Engineer: The target is an NYN domain-containing protein from Hydrogenophaga.

Target sequence: MPKLGHKQQRLAVLIDAENVSHTLIRAILLRAACYGTLIVKRAFADWSRSEMKRFKSLLNPNAIEAVHLISFARGKNAADITLCLHAMDLVNAGLVDAVCIVSSDSDFAPLVFKMRCEGVRVYGVGDRQTPRAFVAACSSFIYTDSISAA

Starting minibinder: MDYEEYEKSLREFARERGVTPKEFLKMTIEQLAELFAEAEEFAKEKYDADEDLITLLIMMLIVILFFDGRRQQ

Computed backbone of the complex, before any changes:
Amino acid sequence: MPKLGHKQQRLAVLIDAENVSHTLIRAILLRAACYGTLIVKRAFADWSRSEMKRFKSLLNPNAIEAVHLISFARGKNAADITLCLHAMDLVNAGLVDAVCIVSSDSDFAPLVFKMRCEGVRVYGVGDRQTPRAFVAACSSFIYTDSISAA
Amino acid sequence: MDYEEYEKSLREFARERGVTPKEFLKMTIEQLAELFAEAEEFAKEKYDADEDLITLLIMMLIVILFFDGRRQQ
């Protein structure tokens, strides 16, 4: 493996937009950029909901792809399921060297274990309520309260 | 927690419904919707699952089938 810096690492940032404050998005992207080149930036939400209006206005200025939740998935679970499908698809396509998962509500540990078995590094961003198994599985984890302080 | 038991149950769930890893990789959105709806009912029936466990089990099903499908191409 080359010992080059993280700048050559192809990184996807996958954001559970319904469970992260829109005010943190730029800071999250800046911190993720320390790990590599952001070739994929995706935010998962029901973008038709009025509660998402402020977050939606930040997508284009930050070059974030709006991903609509898969219509077959149930409301509360849809973002996590859609995110999981996108993460596995990116790994299967060989497009990325690392994935940054921004979410606080779900135990992504099984997903993280499998991605790491495929040689993909996984970074996490979430609040202090993030399931411990997910936090422990990540190569590195950043708590959102540490980002807002910056 | 009981990831090994969950994995065994999910593999049996898929087998009983004739869902192979190779077929999973080719599923349409409509086929995925049917599979996940069935997985939700399975989780409720077998584990009296709440929303968090249902989400975990569906995620694990995706990971299991996707990884197996890549391995046996």
């Amino acid at each position: 493996m080359p010992k080059l810096g993280h700048k050559q690492q192809r990184l996807a940032v996958l954001i559970d937009a319904e469970n992260v404050s829109h005010t943190l998005i730029r800071a999250i992207l800046l911190r993720a950029a320390c790990y590599g080149t952001l070739i994929v930036k995706r935010a998962f939400a029901d973008w038709s909901r009025s509660e998402m209006k402020r977050f939606k206005s930040l997508l284009n200025p930050n070059a974030i792809e709006a991903v609509h939740l898969i219509s077959f998935a149930r409301g509360k679970n849809a973002a996590d399921i859609t995110l999981c499908l996108h993460a596995m698809d990116l790994v299967n396509a060989g497009l990325v060297d690392a994935v940054c998962i921004v979410s606080s509500d779900s135990d992504f540990a099984p997903l993280v274990f499998k991605m790491r078995c495929e040689g993909v590094r996984v970074y996490g961003v979430g609040d202090r309520q993030t399931p411990r198994a997910f936090v422990a599985a990540c190569s590195s984890f950043i708590y959102t309260d540490s980002i807002s302080a910056a | 927690m009981d990831y090994e038991e969950y994995e065994k149950s999910l593999r049996e769930f898929a087998r009983e419904r004739g869902v192979t890893p190779k077929e999973f990789l080719k599923m349409t959105i409509e086929q995925l919707a049917e599979l996940f709806a069935e997985a939700e009912e399975f989780a409720k029936e077998k584990y009296d699952a709440d929303e968090d466990l249902i989400t975990l089990l569906i995620m694990m099903l995706i990971v299991i089938l996707f990884f197996d499908g890549r391995r046996q191409q």

All structures and binding changes here are computed predictions, not measurements.

Is Met59Trp/Phe66Trp in the binder likely to strengthen binding?

Analyst: No, it is predicted to weaken it greatly. In binder helix 4, Met59 rests against target Cys84 and Phe108, and Phe66 against target Met88, Asp89 and Asn92. The candidate has no reliable bound arrangement, perhaps because one or both tryptophans are too bulky.

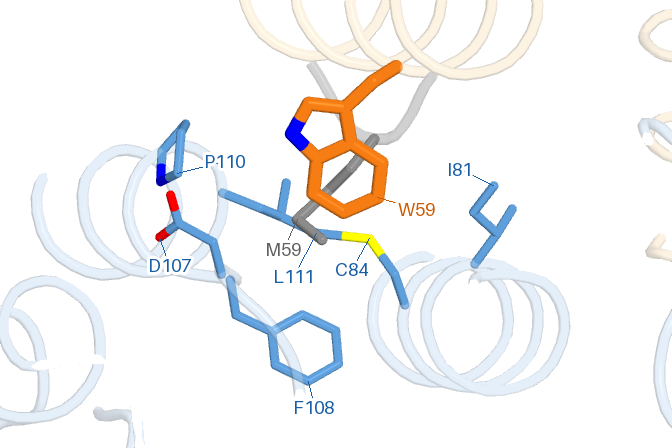
Met59Trp, with the old side chain gray, the new one orange and target residues, including Cys84 and Phe108, blue. These views use one predicted model apiece and draw its polar contacts as dashes; the text follows the consensus of the predictions, so the two can differ.

Engineer: True or false: Leu32Phe/Ile54Glu strengthens binding.

Analyst: False; predicted binding is essentially unchanged, so the baseline stays. Position 32, in binder helix 3, trades target Phe72 for Leu85, one hydrophobic partner for another. Ile54 only grazes target Asn77, and glutamate there finds no lasting partner.

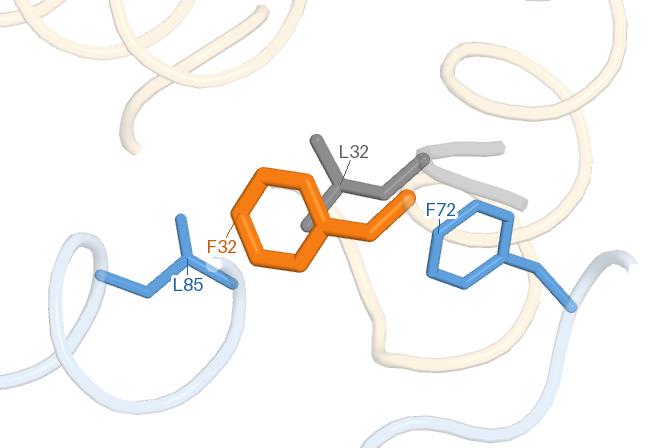
Leu32Phe with target Phe72 and Leu85.

Engineer: Which direction does binding move with Ala33Met/Met59Trp?

Analyst: Sharply downward, in the prediction. Binder Ala33 lies against target Phe72, and enlarging it along with Met59 leaves no dependable placement. Both candidates with Trp59 fare badly, suggesting crowding near target Cys84 and Phe108, though neither isolates that edit.

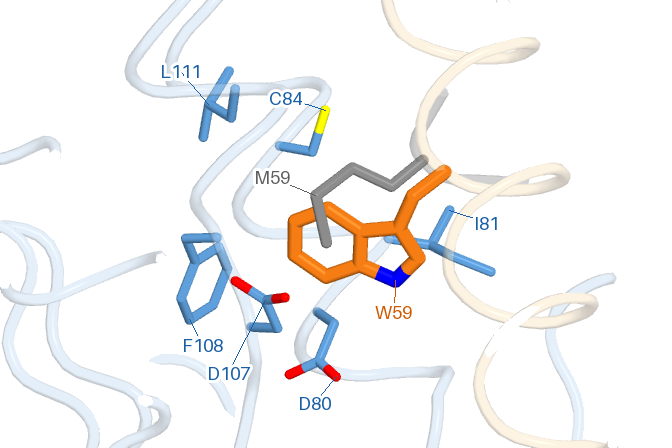
Met59Trp with target Asp80, Cys84 and Phe108.

Engineer: Is Leu32Tyr/Phe66Met likely to strengthen binding?

Analyst: Yes, it is predicted to, and this becomes the baseline. Tyr32 leaves target Phe72 for Ile70 and Leu85. Met66 keeps target Met88 and Asp89, adds Leu85 and makes a backbone hydrogen bond to Asn92. Binder Phe24 also reaches Leu85, so fuller burial of that leucine may explain the pair's gain.

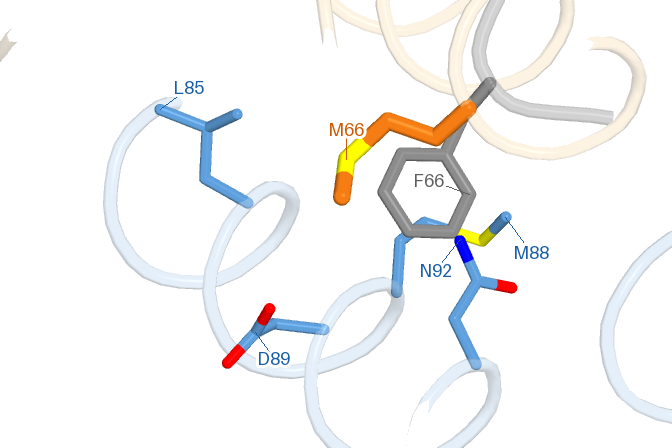
Phe66Met with target Leu85, Met88, Asp89 and Asn92.

Engineer: True or false: Glu51Asp/Phe67Met strengthens binding.

Analyst: True, predicted binding improves, and both helix 4 edits carry forward. Either acid at 51 only brushes target Lys76 and Asn77. Met67 keeps the ring's contact with target Glu118 and adds Met88. A flexible chain may fit better there, but the edits' contributions cannot be separated.

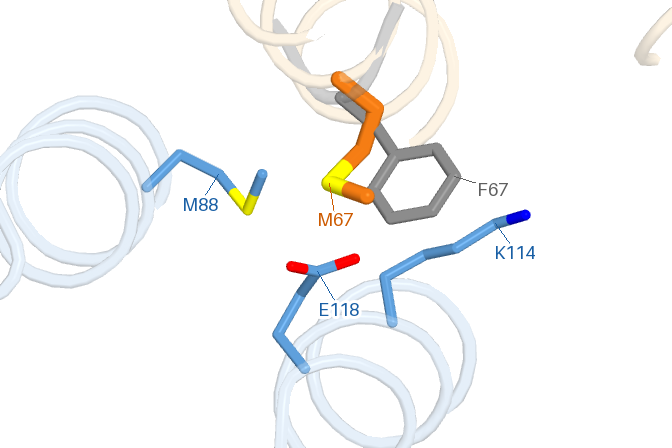
Phe67Met with target Met88, Lys114 and Glu118.

Engineer: Which direction does binding move with Phe24Met/Glu41Phe?

Analyst: Far downward, as modelled. Phe24, in binder helix 2, covers target Leu85, and methionine loses that contact. Binder Tyr32 also slips off target Ile70. Neither residue at 41 engages the target, so the candidate may surrender useful packing for an idle ring.

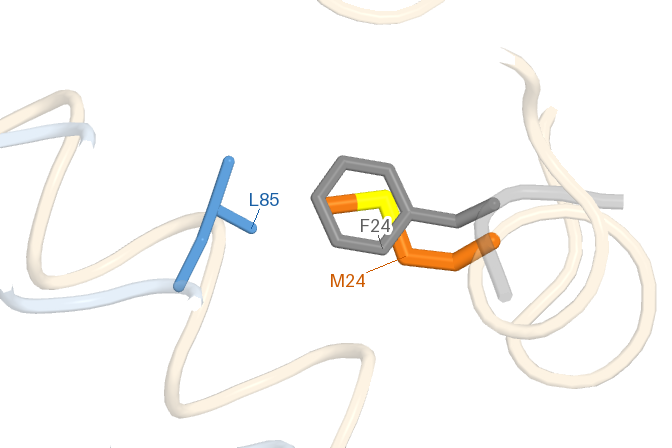
Phe24Met with target Leu85.

Engineer: Is Asp68Glu/Arg70Lys likely to strengthen binding?

Analyst: Yes, that is the prediction, and both edits join the baseline. Near the end of helix 4, Lys70 gives up arginine's salt bridge to target Glu118 but donates a hydrogen bond to the backbone of target Asn92. Binder Phe36 gains target Leu85, while position 68 still has no stable contact. Either new interaction could contribute.

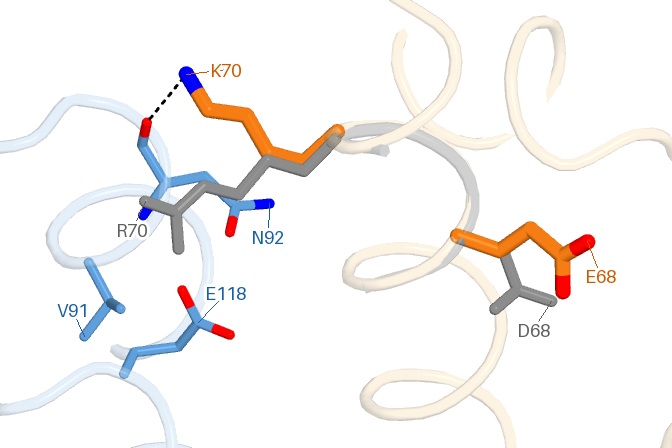
Asp68Glu/Arg70Lys with target Val91, Asn92 and Glu118.

Engineer: True or false: Phe24Arg/Ile62His strengthens binding.

Analyst: False; predicted binding gets much weaker, with no trustworthy placement. Both original residues touch target Leu85, and Ile62, in helix 4, also meets target Cys84. Burying charged or polar groups on this hydrophobic patch probably costs too much.

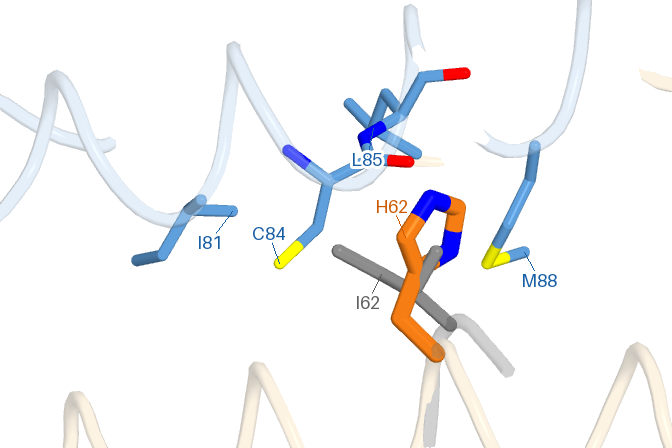
Ile62His with target Ile81, Cys84, Leu85 and Met88.

Engineer: Which direction does binding move with Met27Phe/Ala33Lys?

Analyst: Steeply downward, by prediction, and the bound position is uncertain. Met27 sits in a binder loop without a regular target partner, while Ala33 skims the target loop from Ile70 to Phe72. Lysine may be too long there, though the new ring could also disturb the binder.

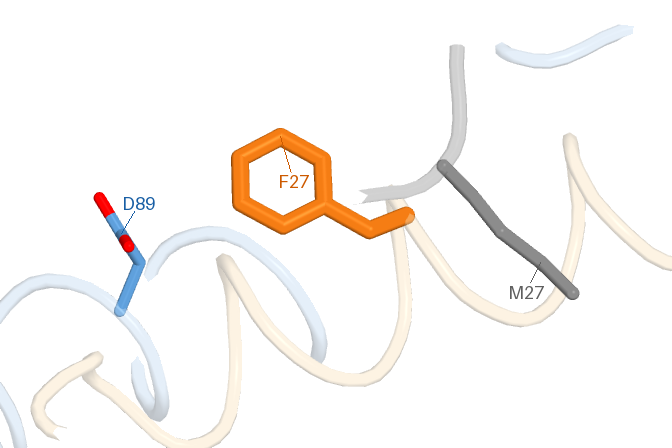
Met27Phe, overlaid on the baseline's pose, with target Asp89.

Engineer: Is Ile62Tyr/Met67Trp likely to strengthen binding?

Analyst: No, a large loss is expected. Ile62 fits against target Cys84 and Leu85, and Met67 against target Met88 and Glu118. No convincing complex emerges with the two large rings, which may hold helix 4 away from the target.

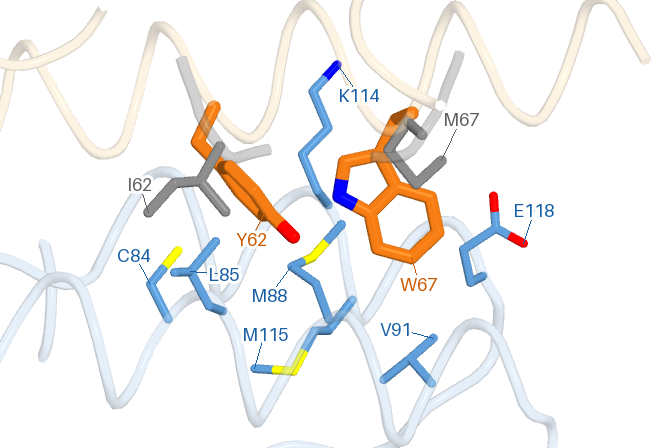
Ile62Tyr/Met67Trp with target Cys84, Leu85, Met88 and Glu118.

Engineer: True or false: Tyr3Arg/Thr55Pro strengthens binding.

Analyst: False; computed binding gets far weaker. Position 3, in helix 1, shifts from target Pro110 to Phe113. Pro55 still touches target Asn77 but loses threonine's hydrogen bond to it and the contact with target Ile81. Lacking a backbone amide hydrogen, proline may also distort helix 4.

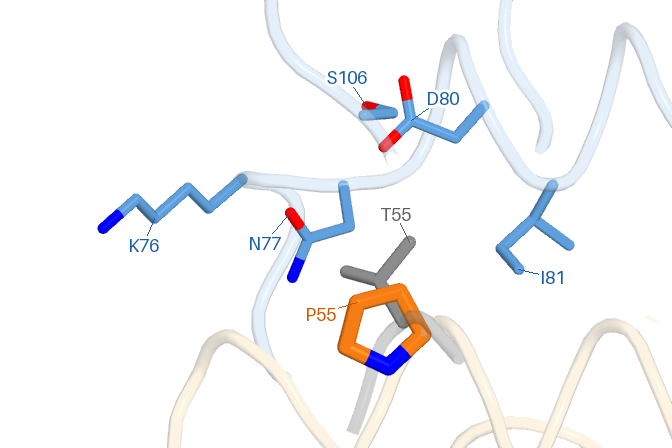
Thr55Pro with target Asn77, Asp80 and Ile81.

Engineer: Which direction does binding move with Glu41Trp/Thr55Glu?

Analyst: Downward, in the model. Position 41 again stays clear of the target. Glu55 exchanges the hydrogen bond to target Asn77 for one to Ser106, loses Ile81 and brings its negative charge near target Asp80. Repulsion plausibly outweighs the new bond.

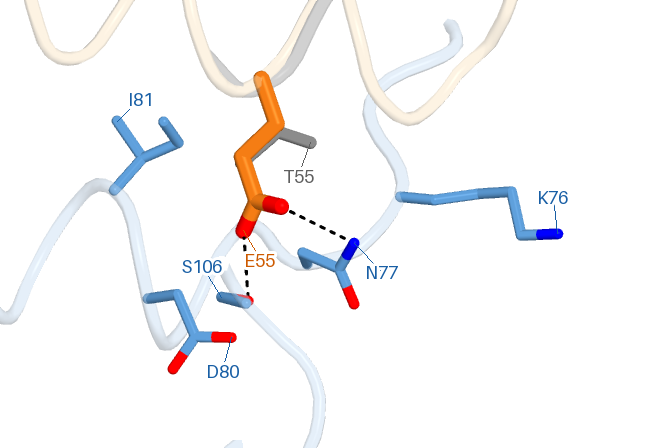
Thr55Glu with target Asn77, Asp80 and Ser106.

Engineer: Is Ala33Glu/Glu40Gly likely to strengthen binding?

Analyst: No, it is predicted to weaken it severely. Glu33 meets target Ile70 and hydrogen-bonds to the backbone of target Ser71, but Gly40 abandons target Arg74, and binder Thr55 loses target Ile81. Glycine's flexibility may also loosen helix 3.

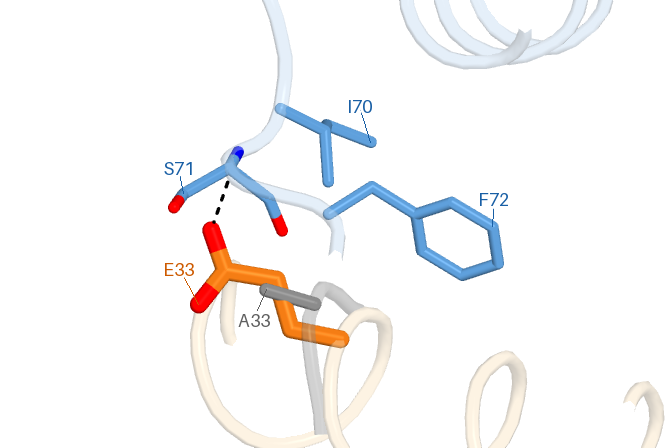
Ala33Glu with target Ile70, Ser71 and Phe72.

Engineer: True or false: Phe36Asn/Asp51Phe strengthens binding.

Analyst: False; modelled binding falls a long way. From helix 3, Phe36 spans target Ile70, Phe72, Ile81 and Leu85, whereas the small, polar asparagine scarcely reaches Phe72 and Ile81. Phe51 lies against target Lys76 and Asn77, apparently too little to replace that hydrophobic cluster.

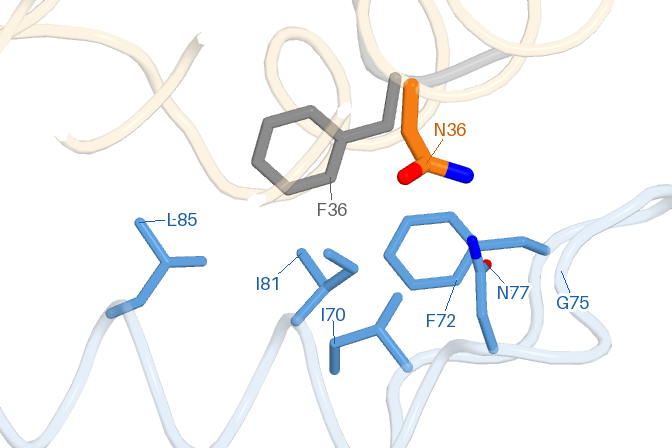
Phe36Asn with target Ile70, Phe72, Ile81 and Leu85.

Engineer: Which direction does binding move with Phe36Lys/Ile62Lys?

Analyst: Strongly downward, as computed, with no credible bound arrangement. Both edits put positive charges where hydrophobic side chains cover target Leu85 and its neighbours. The lysines would probably have to shed water with little compensation.

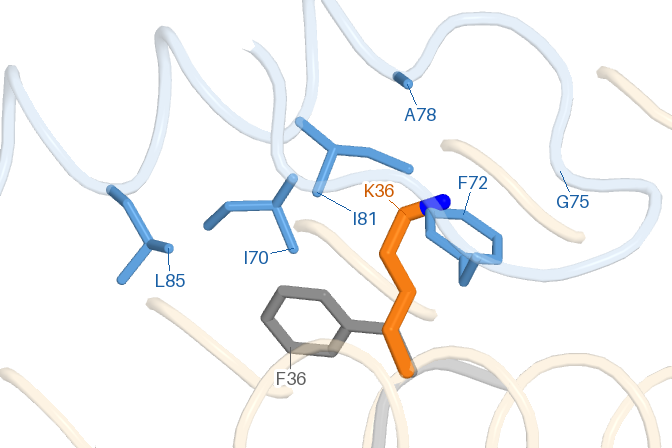
Phe36Lys, overlaid on the baseline's pose, with target Ile70, Phe72, Ile81 and Leu85.

Engineer: Is Ala33Glu/Glu40Ala likely to strengthen binding?

Analyst: No, it is expected to weaken it. Glu33 again bonds to the backbone of target Ser71, while Ala40 loses target Arg74 and binder Tyr32 loses target Ile70. The drop is smaller than in the otherwise identical Gly40 candidate, consistent with alanine supporting a helix better.

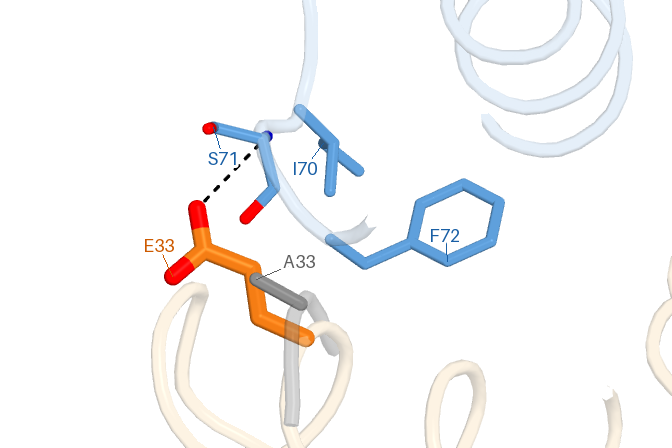
Ala33Glu beside target Ile70, Ser71 and Phe72.

Engineer: True or false: Glu40Ala/Met60Ile and Phe24Leu/Leu56Pro are separate candidates, and the one with Phe24Leu/Leu56Pro strengthens binding.

Analyst: False for Phe24Leu/Leu56Pro; predicted binding is much weaker, and the binder cannot be placed reliably. In the baseline, Phe24 meets target Leu85 and Leu56 meets target Pro110. Proline may kink helix 4, and leucine at 24 may fall short of its partner.

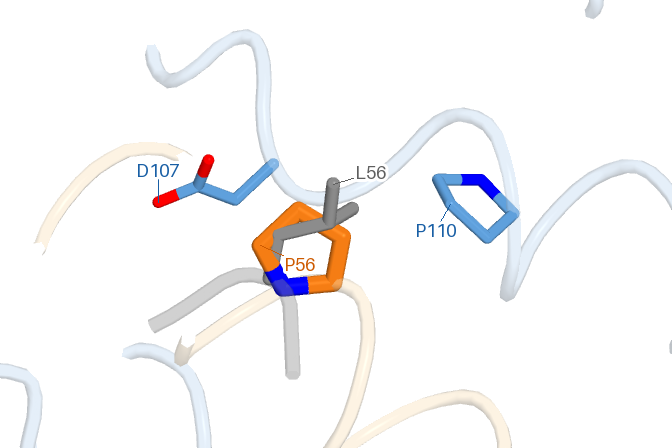
Leu56Pro with target Asp107 and Pro110.

Engineer: Which direction does binding move with Glu40Ala/Met60Ile?

Analyst: Nowhere; the prediction stays about flat, and the baseline stands. Ile60 keeps methionine's contact with target Pro110. Ala40 loses target Arg74, but binder Lys44 also stops crowding that like charge, which may compensate. This points to Glu33 as the likelier liability in Ala33Glu/Glu40Ala.

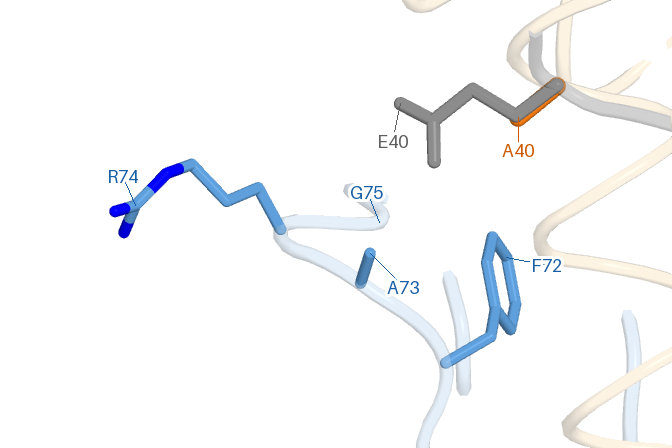
Glu40Ala with target Phe72, Ala73 and Arg74.

Engineer: Which design comes out best overall?

Analyst: The one carrying Leu32Tyr/Glu51Asp/Phe66Met/Phe67Met/Asp68Glu/Arg70Lys. It is predicted to bind far better than the start, with a confidently modelled interface.

Final sequence: MDYEEYEKSLREFARERGVTPKEFLKMTIEQYAELFAEAEEFAKEKYDADDDLITLLIMMLIVILMMEGKRQQ

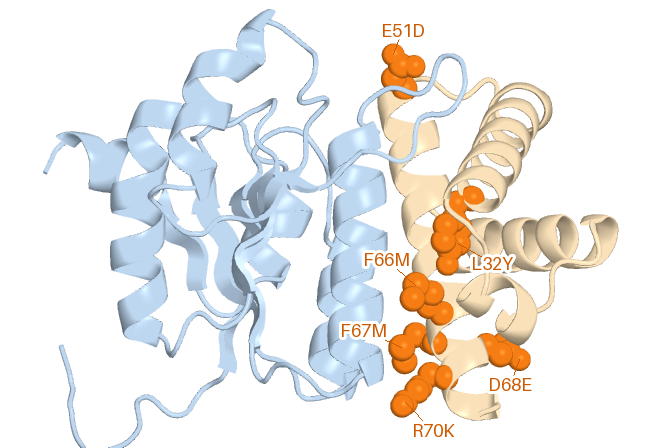
The final complex, with the target pale blue, the binder pale orange and side chains that differ from the start as orange spheres.

Engineer: What does this target want from a binder?

Analyst: The predictions favor hydrophobic cover over target Ile70, Phe72, Ile81, Cys84, Leu85 and Met88. The binder supplies it with aromatic rings at 24, 32 and 36, and with Ile58, Met59, Ile62, Val63, Met66 and Met67 along helix 4. Binder Tyr3, Leu56 and Met60 cover target Pro110. At the edges, hydrogen bonds run from binder Thr55 to target Asn77, and from binder Lys70 to target Asn92.

They disfavor polar or charged residues at binder positions 24, 36 and 62, bulky rings at 59, 62, 66 and 67, longer side chains at 33, an acid beside target Asp80, and proline or glycine within the contacting helices. Because the edits come in pairs, these single-position preferences remain inferences.